# Reading a minibinder interface on lumazine synthase

The surface we are looking at is a strand of the target and the helices that flank it, where small and oily side chains sit alongside polar and charged ones. It belongs to 6,7-dimethyl-8-ribityllumazine synthase from Bacteroidota, an enzyme of riboflavin biosynthesis, and a 65-residue minibinder covers it.

Here is the target: MIAIVKSNFNQEVTDALLKGCIDCLNETSTPFELFEVPGAVETVGFSNKLVAAKKYAGLIVIGAVIKGDTDHYEYVCDYVVQGHATLAATSPIPIIFGILTTQNEELALERALPTKMNKGKEFAITALEMIELYAKAT

And here is the starting binder: MKRKIDEFSDGDYKIVVFYDEDEDEYELNVLDKDGNVILIIFLSGFSEEEIKRFAEKLVRKLAEN

Folding the sequences together gives this model.
Amino acid sequence: MIAIVKSNFNQEVTDALLKGCIDCLNETSTPFELFEVPGAVETVGFSNKLVAAKKYAGLIVIGAVIKGDTDHYEYVCDYVVQGHATLAATSPIPIIFGILTTQNEELALERALPTKMNKGKEFAITALEMIELYAKAT
Amino acid sequence: MKRKIDEFSDGDYKIVVFYDEDEDEYELNVLDKDGNVILIIFLSGFSEEEIKRFAEKLVRKLAEN
């Protein structure tokens, strides 16, 4: 069972990532539960809750942080990177960091759309590989 | 297609930074003391220098815990 935590901020991008991710998980018959949070920042706390629940073999975090006119971009990127890395350091399950960081929405859509780079599929493949890797490490 | 850019170690952790030329993005692999990858971070929209600063700050933060 994989948990997916999806940010709804920049929803066109995150929905495209989710599409590629879910299509891949369905093709491999991998069960999943979807959880939606308001923004990328909120994924950190919720990911911590899901790891503590001890119900999942792996966690996929989906989000998009797009640079604006202010310096908030770097702050949000720092927050989500540090928060998930700190969680991963102690987590018994792999954490897949599927949060895109781009200069603009066009670049984010190029990465997210299943008809383009389809990064969501790559996140799902990585999740399956990491679950196997974690099993070998125990 | 991926080139190693640099690596940063502090305490029990290491972060290896790659640049993926095909996808024009950086990949940061966070490793524990046994060399196991525990997180893979993909970042774009940053300069190489900014990525190195992210990696160095991150490994130092992990080592403090």

Every structure and outcome you will see is a computer prediction, and none is a measurement. Each round mutates the binder and compares the result with the baseline, the best design so far.

At the outset, the binder's fourth strand runs across the target from A89 to T101, its helix lies against the target helix bearing C77 to A85, and its acidic E23 and E25 pair with target K119.

## Round 1: F54G

F54G presumably makes the binder inferior to the baseline at binding the target. F54, on the binder's helix, rests against target C77 and D78. Glycine has no side chain and keeps no steady contact. It also favors helices poorly, so we may be losing both packing and local stability.

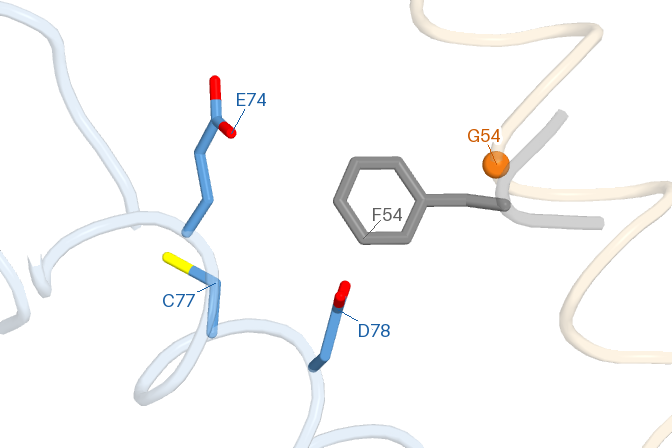
F54G near target E74, C77 and D78, with the old side chain gray, the new one orange and target residues blue, as in all the close-ups. Throughout, dashed lines are the polar contacts of just the one model drawn; a bond that most other predictions lack is treated as absent in the text.

## Round 2: F46Y

F46Y loosens the binder's predicted hold on the target. In a binder loop, F46 lies against target Y73 and C77. Tyrosine trades that packing for a hydrogen bond to Y73, and binder S44 loses its bond to the target's T101 backbone. The added hydroxyl apparently does not repay what it disturbs.

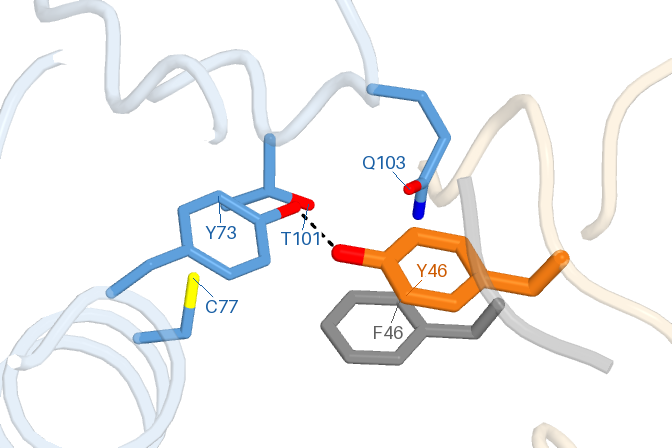
F46Y beside target Y73, C77, T101 and Q103.

## Round 3: L43T

For L43T, the model expects binding to fall. L43, on the fourth strand, packs against target T101. Threonine instead hydrogen-bonds to that residue and its backbone, but binder S44 loses its own bonds to T101, and binder F46 leaves target C77. This suggests that nonpolar bulk is worth more here than new polar contacts.

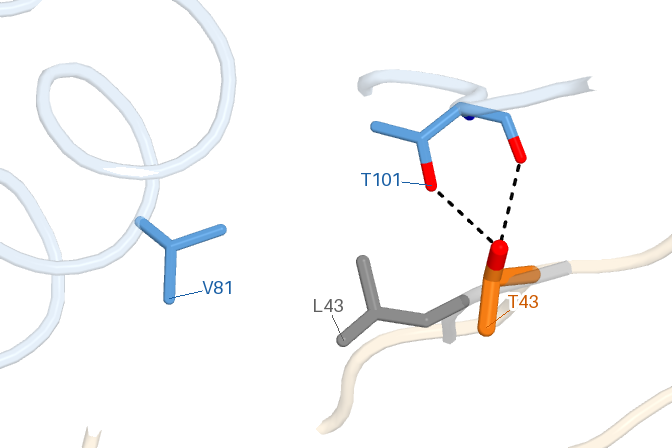
L43T with target V81 and T101.

## Round 4: L58M+K61R

The L58M+K61R variant maintains its computed affinity. Both positions lie on the binder's helix. Methionine covers target V81, Q82 and A85 just as leucine does, while arginine settles against Q82, which lysine only grazes. Each mutation preserves the side chain's character, which may be why the pair is tolerated. We keep the baseline.

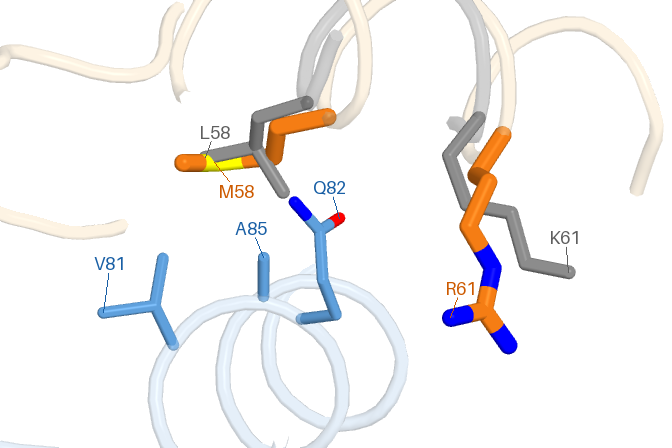
L58M+K61R facing target V81, Q82 and A85.

## Round 5: I38L+F46L

As a binder, the I38L+F46L variant presumably falls below the baseline. At position 38, on the fourth strand, leucine keeps the contact with target A89 but loses a backbone hydrogen bond to target Y134. At 46, leucine retains target Y73 and gives up C77. This round alone cannot divide the blame.

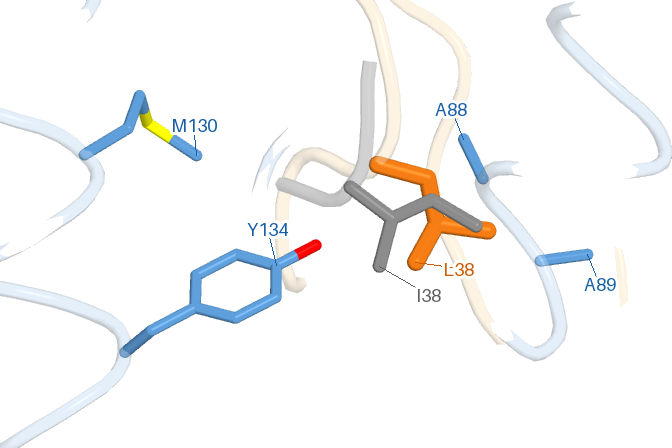
I38L among target A88, A89, M130 and Y134.

## Round 6: F18Y

F18Y leaves the modelled grip as it was. This position is on the binder's second strand, and neither ring makes steady contact with the target. An extra hydroxyl therefore has little to offer the interface, and we do not keep it.

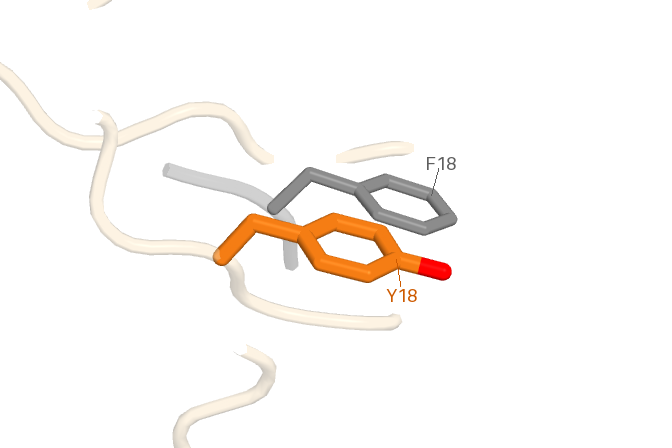
F18Y, with no target residue close enough to be drawn.

## Round 7: F46L

With F46L alone, the model expects weaker binding. Phenylalanine packs against target Y73 and C77, whereas leucine merely brushes Y73 and Q103. Leucine is oily too, so the broad, flat ring seems to matter. This mutation could account for the loss in round 5.

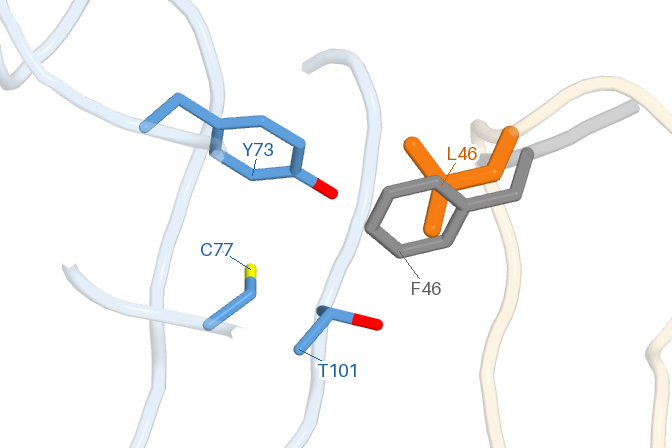
F46L near target Y73, C77 and T101.

## Round 8: S44D

The predicted affinity of the S44D variant holds steady. On the fourth strand, S44 hydrogen-bonds to target Y73 and T101. Aspartate keeps bonds to both, packs against target T102 and forms a salt bridge with target R111. Perhaps the cost of pulling water off a charge cancels these gains. The baseline keeps its serine.

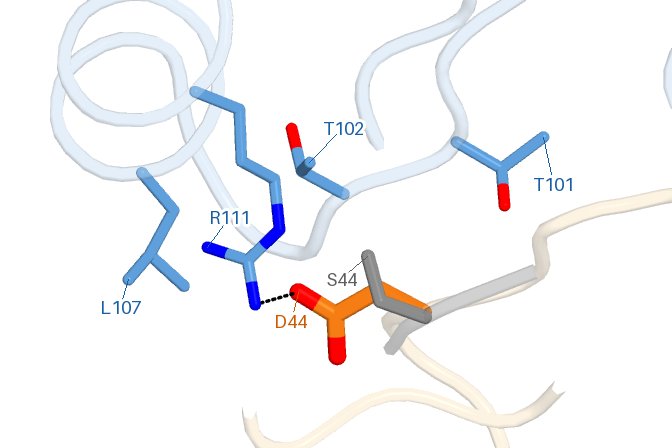
S44D with target T101, T102, L107 and R111.

## Round 9: V37M+I38L

V37M+I38L presumably binds on a par with the baseline. V37, in a binder loop, skims target M130 and Y134, and methionine skims only M130. Leucine at 38 again keeps target A89 and loses the backbone bond to Y134. The pair adds no firm contact and is not carried forward.

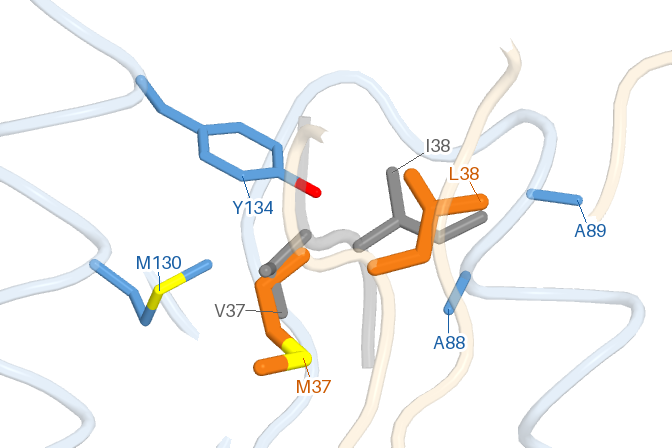
V37M+I38L beside target A88, A89, M130 and Y134.

## Round 10: F46I

F46I leaves the computed hold looser. Isoleucine gives up the ring's packing on target Y73 and C77 and only grazes Q103. Binder S44 also loses a backbone bond to target T101, and binder L58 slips off target A85. A compact, branched side chain seems a poor substitute for the ring.

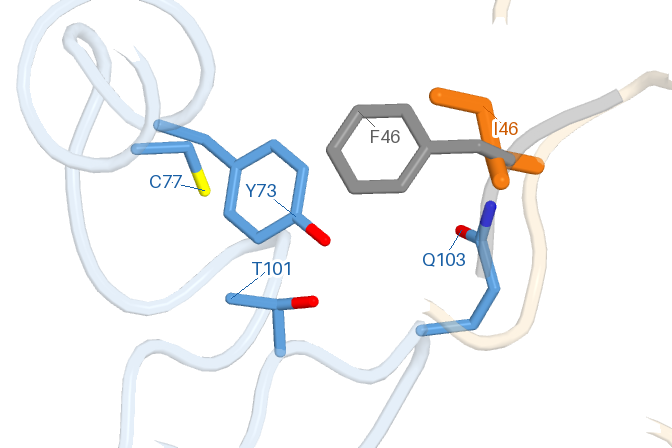
F46I near target Y73, C77, T101 and Q103.

## Round 11: F46M

For F46M, binding is expected to drop. Methionine is longer and more flexible than isoleucine, yet it too loses target Y73 and C77 and just brushes Q103. Binder S44 loses its bonds to target T101 as well. So a flexible oily chain does not appear to supply what phenylalanine does.

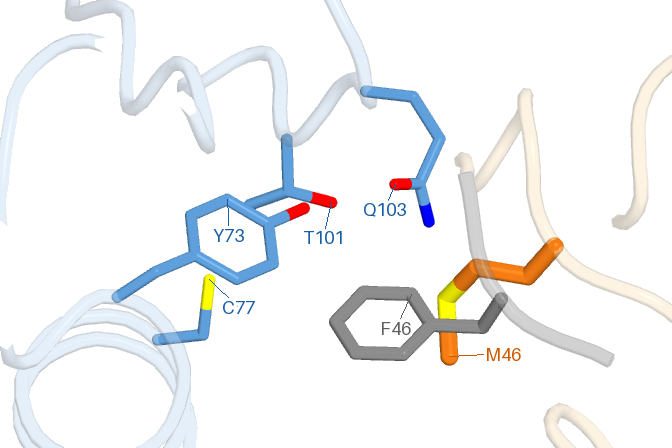
F46M alongside target Y73, C77, T101 and Q103.

## Round 12: V37W

The V37W variant's predicted affinity decreases. Tryptophan packs against target M130, which valine hardly reaches, and binder I38 picks up target A88. These contacts look helpful and do not explain the loss. Touching more of the target is no guarantee of improvement.

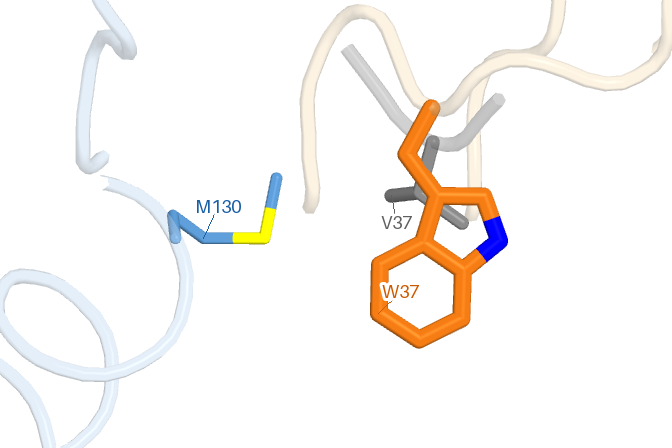
V37W next to target M130.

## Round 13: I38D

I38D presumably makes the binder far inferior to the baseline. Isoleucine sits against target A89, but with aspartate the model cannot place the binder reliably, so we have no new contacts to read. A plausible cause is that a charge now faces an alanine-rich patch that cannot compensate it.

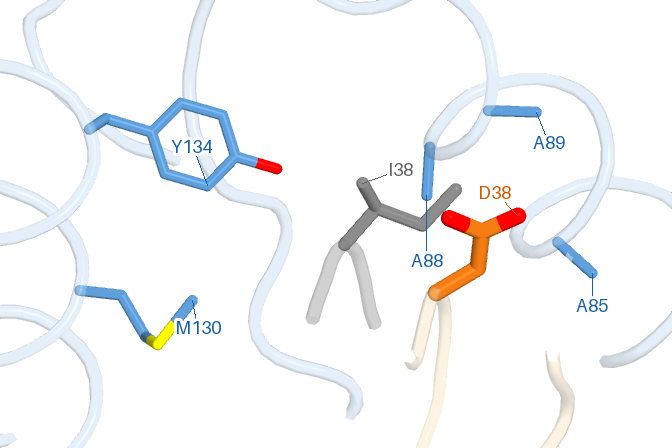
I38D with target A85, A88, A89, M130 and Y134.

## Round 14: E23Q+I38L

E23Q+I38L tightens the predicted hold, and both mutations enter the baseline. In a binder loop, E23 packs against target M117 and forms a salt bridge with K119, but lies near the like charge of target E122. Glutamine removes that repulsion, keeps M117, hydrogen-bonds to K119 and adds a backbone bond to target R111. Leucine at 38 stays on target A89 without the bond to Y134. We cannot credit either mutation from this round alone.

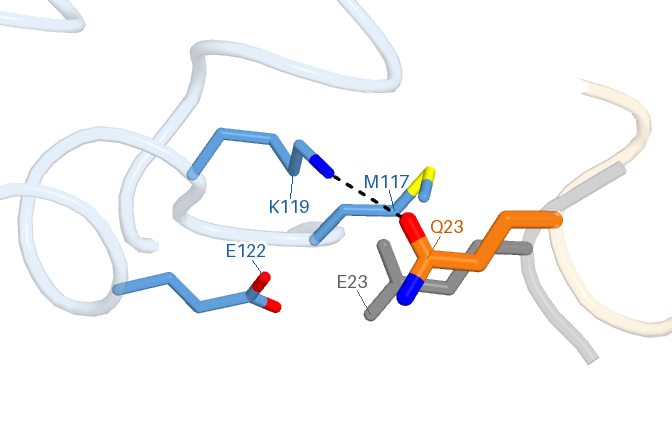
E23Q near target M117, K119 and E122.

## Round 15: Q23E

For Q23E, the model expects binding to hold. Glutamate regains the salt bridge to target K119 and keeps both the M117 contact and the backbone bond to R111. This variant is the starting design with only I38L, so leucine looks like the likelier source of the gain, although it showed no benefit alongside V37M. We retain Q23.

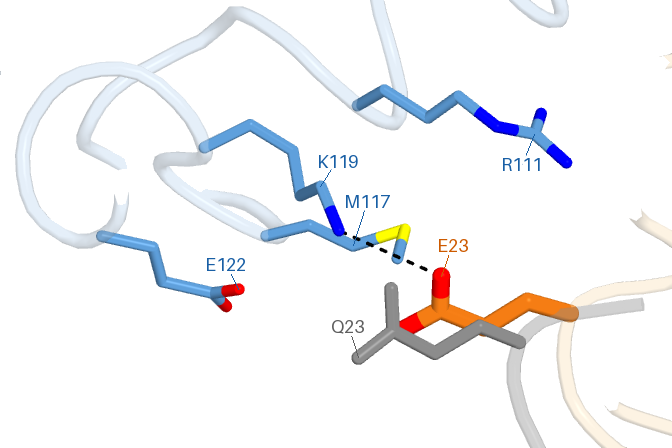
Q23E among target R111, M117, K119 and E122.

## Round 16: L39A

The computed affinity of the L39A variant declines. From the fourth strand, L39 reaches target H84, A85, A88, I95 and F97, bridging helix and strands. Alanine only grazes A88. The likely cost is an unfilled, largely hydrophobic hollow.

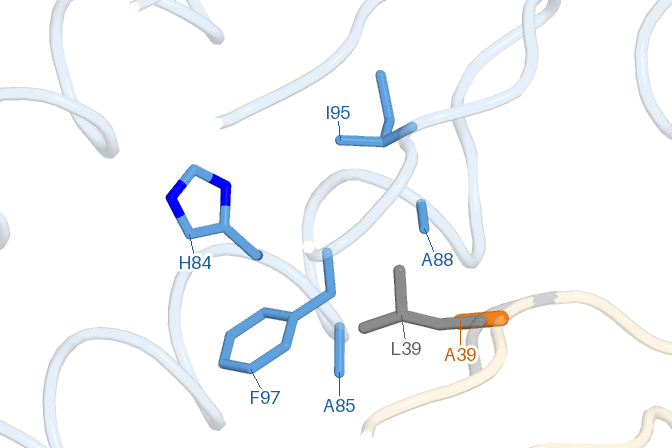
L39A facing target H84, A85, A88, I95 and F97.

## Round 17: L43F

L43F presumably makes a stronger binder than the baseline, and we carry it forward. Phenylalanine keeps leucine's contact with target T101 and extends to C77. Next door, binder S44 loses backbone bonds to target Y73 and T101 but gains packing on T102. Taken with the threonine result, this suggests that position 43 rewards a large nonpolar side chain.

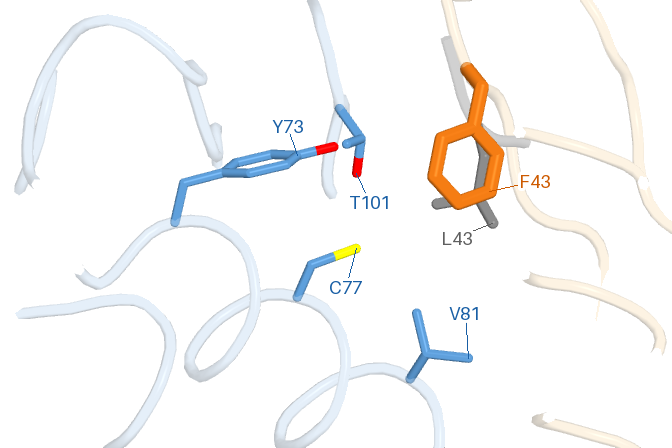
L43F with target Y73, C77, V81 and T101.

## Round 18: S44A

S44A firms up the modelled hold and joins the baseline. By now, serine makes backbone-to-backbone hydrogen bonds with target T101 and Q103, packs against T102 and R111, and also hydrogen-bonds to R111. Alanine keeps everything except that last bond. The contacts do not explain the gain, but since aspartate's salt bridge brought no benefit earlier, a polar side chain seems unnecessary here.

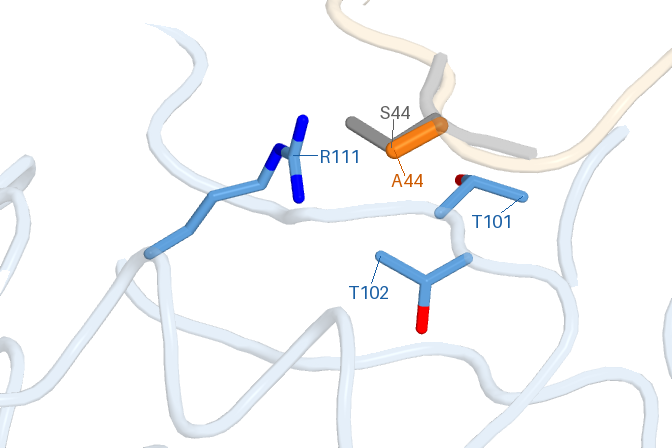
S44A beside target T101, T102 and R111.

## Round 19: F46H

With F46H, the model expects binding to weaken. In this baseline, F46 nestles among target K67, Y73, T101, T102 and Q103. Histidine packs against only Y73 and Q103, hydrogen-bonding to both, and binder F43 loses target C77. As with tyrosine, a more polar ring apparently cannot make up for lost packing.

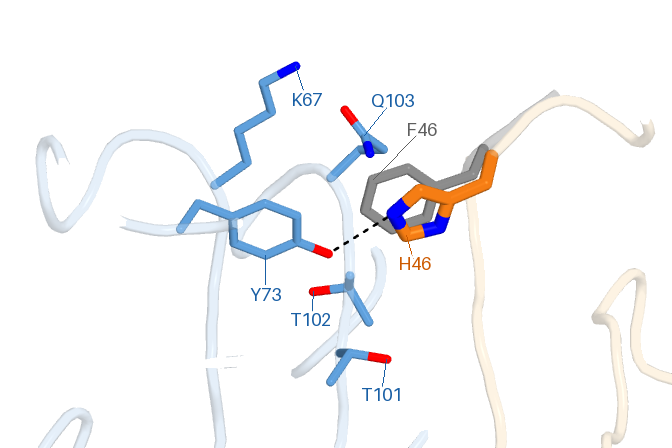
F46H among target K67, Y73, T101, T102 and Q103.

## What this target wants

The best design comes from round 18 and carries E23Q+I38L+L43F+S44A. It is predicted to bind far better than the starting design, and the model is confident of its interface.

Here is its sequence: MKRKIDEFSDGDYKIVVFYDEDQDEYELNVLDKDGNVLLIIFFAGFSEEEIKRFAEKLVRKLAEN

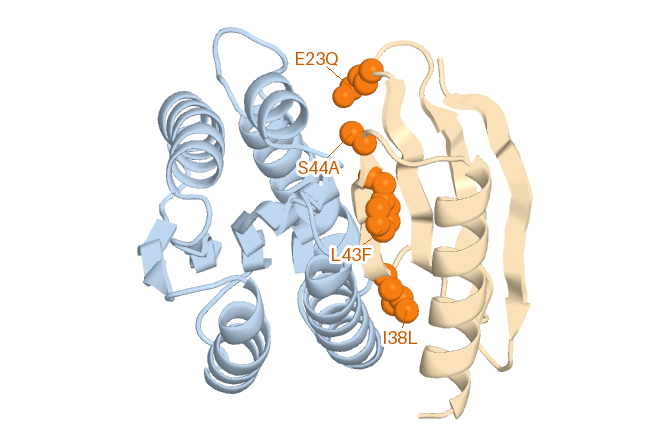
The final complex, with the target pale blue, the binder pale orange and the side chains that differ from the start as orange spheres.

The predictions favor a hydrophobic fourth strand on the binder. That means leucine at 38 against target A88 and A89, a substantial oily side chain at 39 reaching I95 and F97, and phenylalanine at 43 against C77 and T101. Binder I41 and F42 pack against target F97 and F123, respectively, though neither is varied here. Binder positions 42 and 44 bond backbone to backbone with the target around T101, and alanine suits 44.

Beyond the strand, the model prefers phenylalanine at binder position 46, beside target Y73, to every alternative tried. It also favors keeping F54 against the target helix at C77 and V81. There is more latitude at 23, where glutamine or glutamate meets target K119, and in the conservative pair of mutations at 58 and 61.

The predictions argue against a negative charge at 38, tryptophan at 37, cutting back 39 or 54, and trading nonpolar packing for hydrogen bonds at 43 or 46.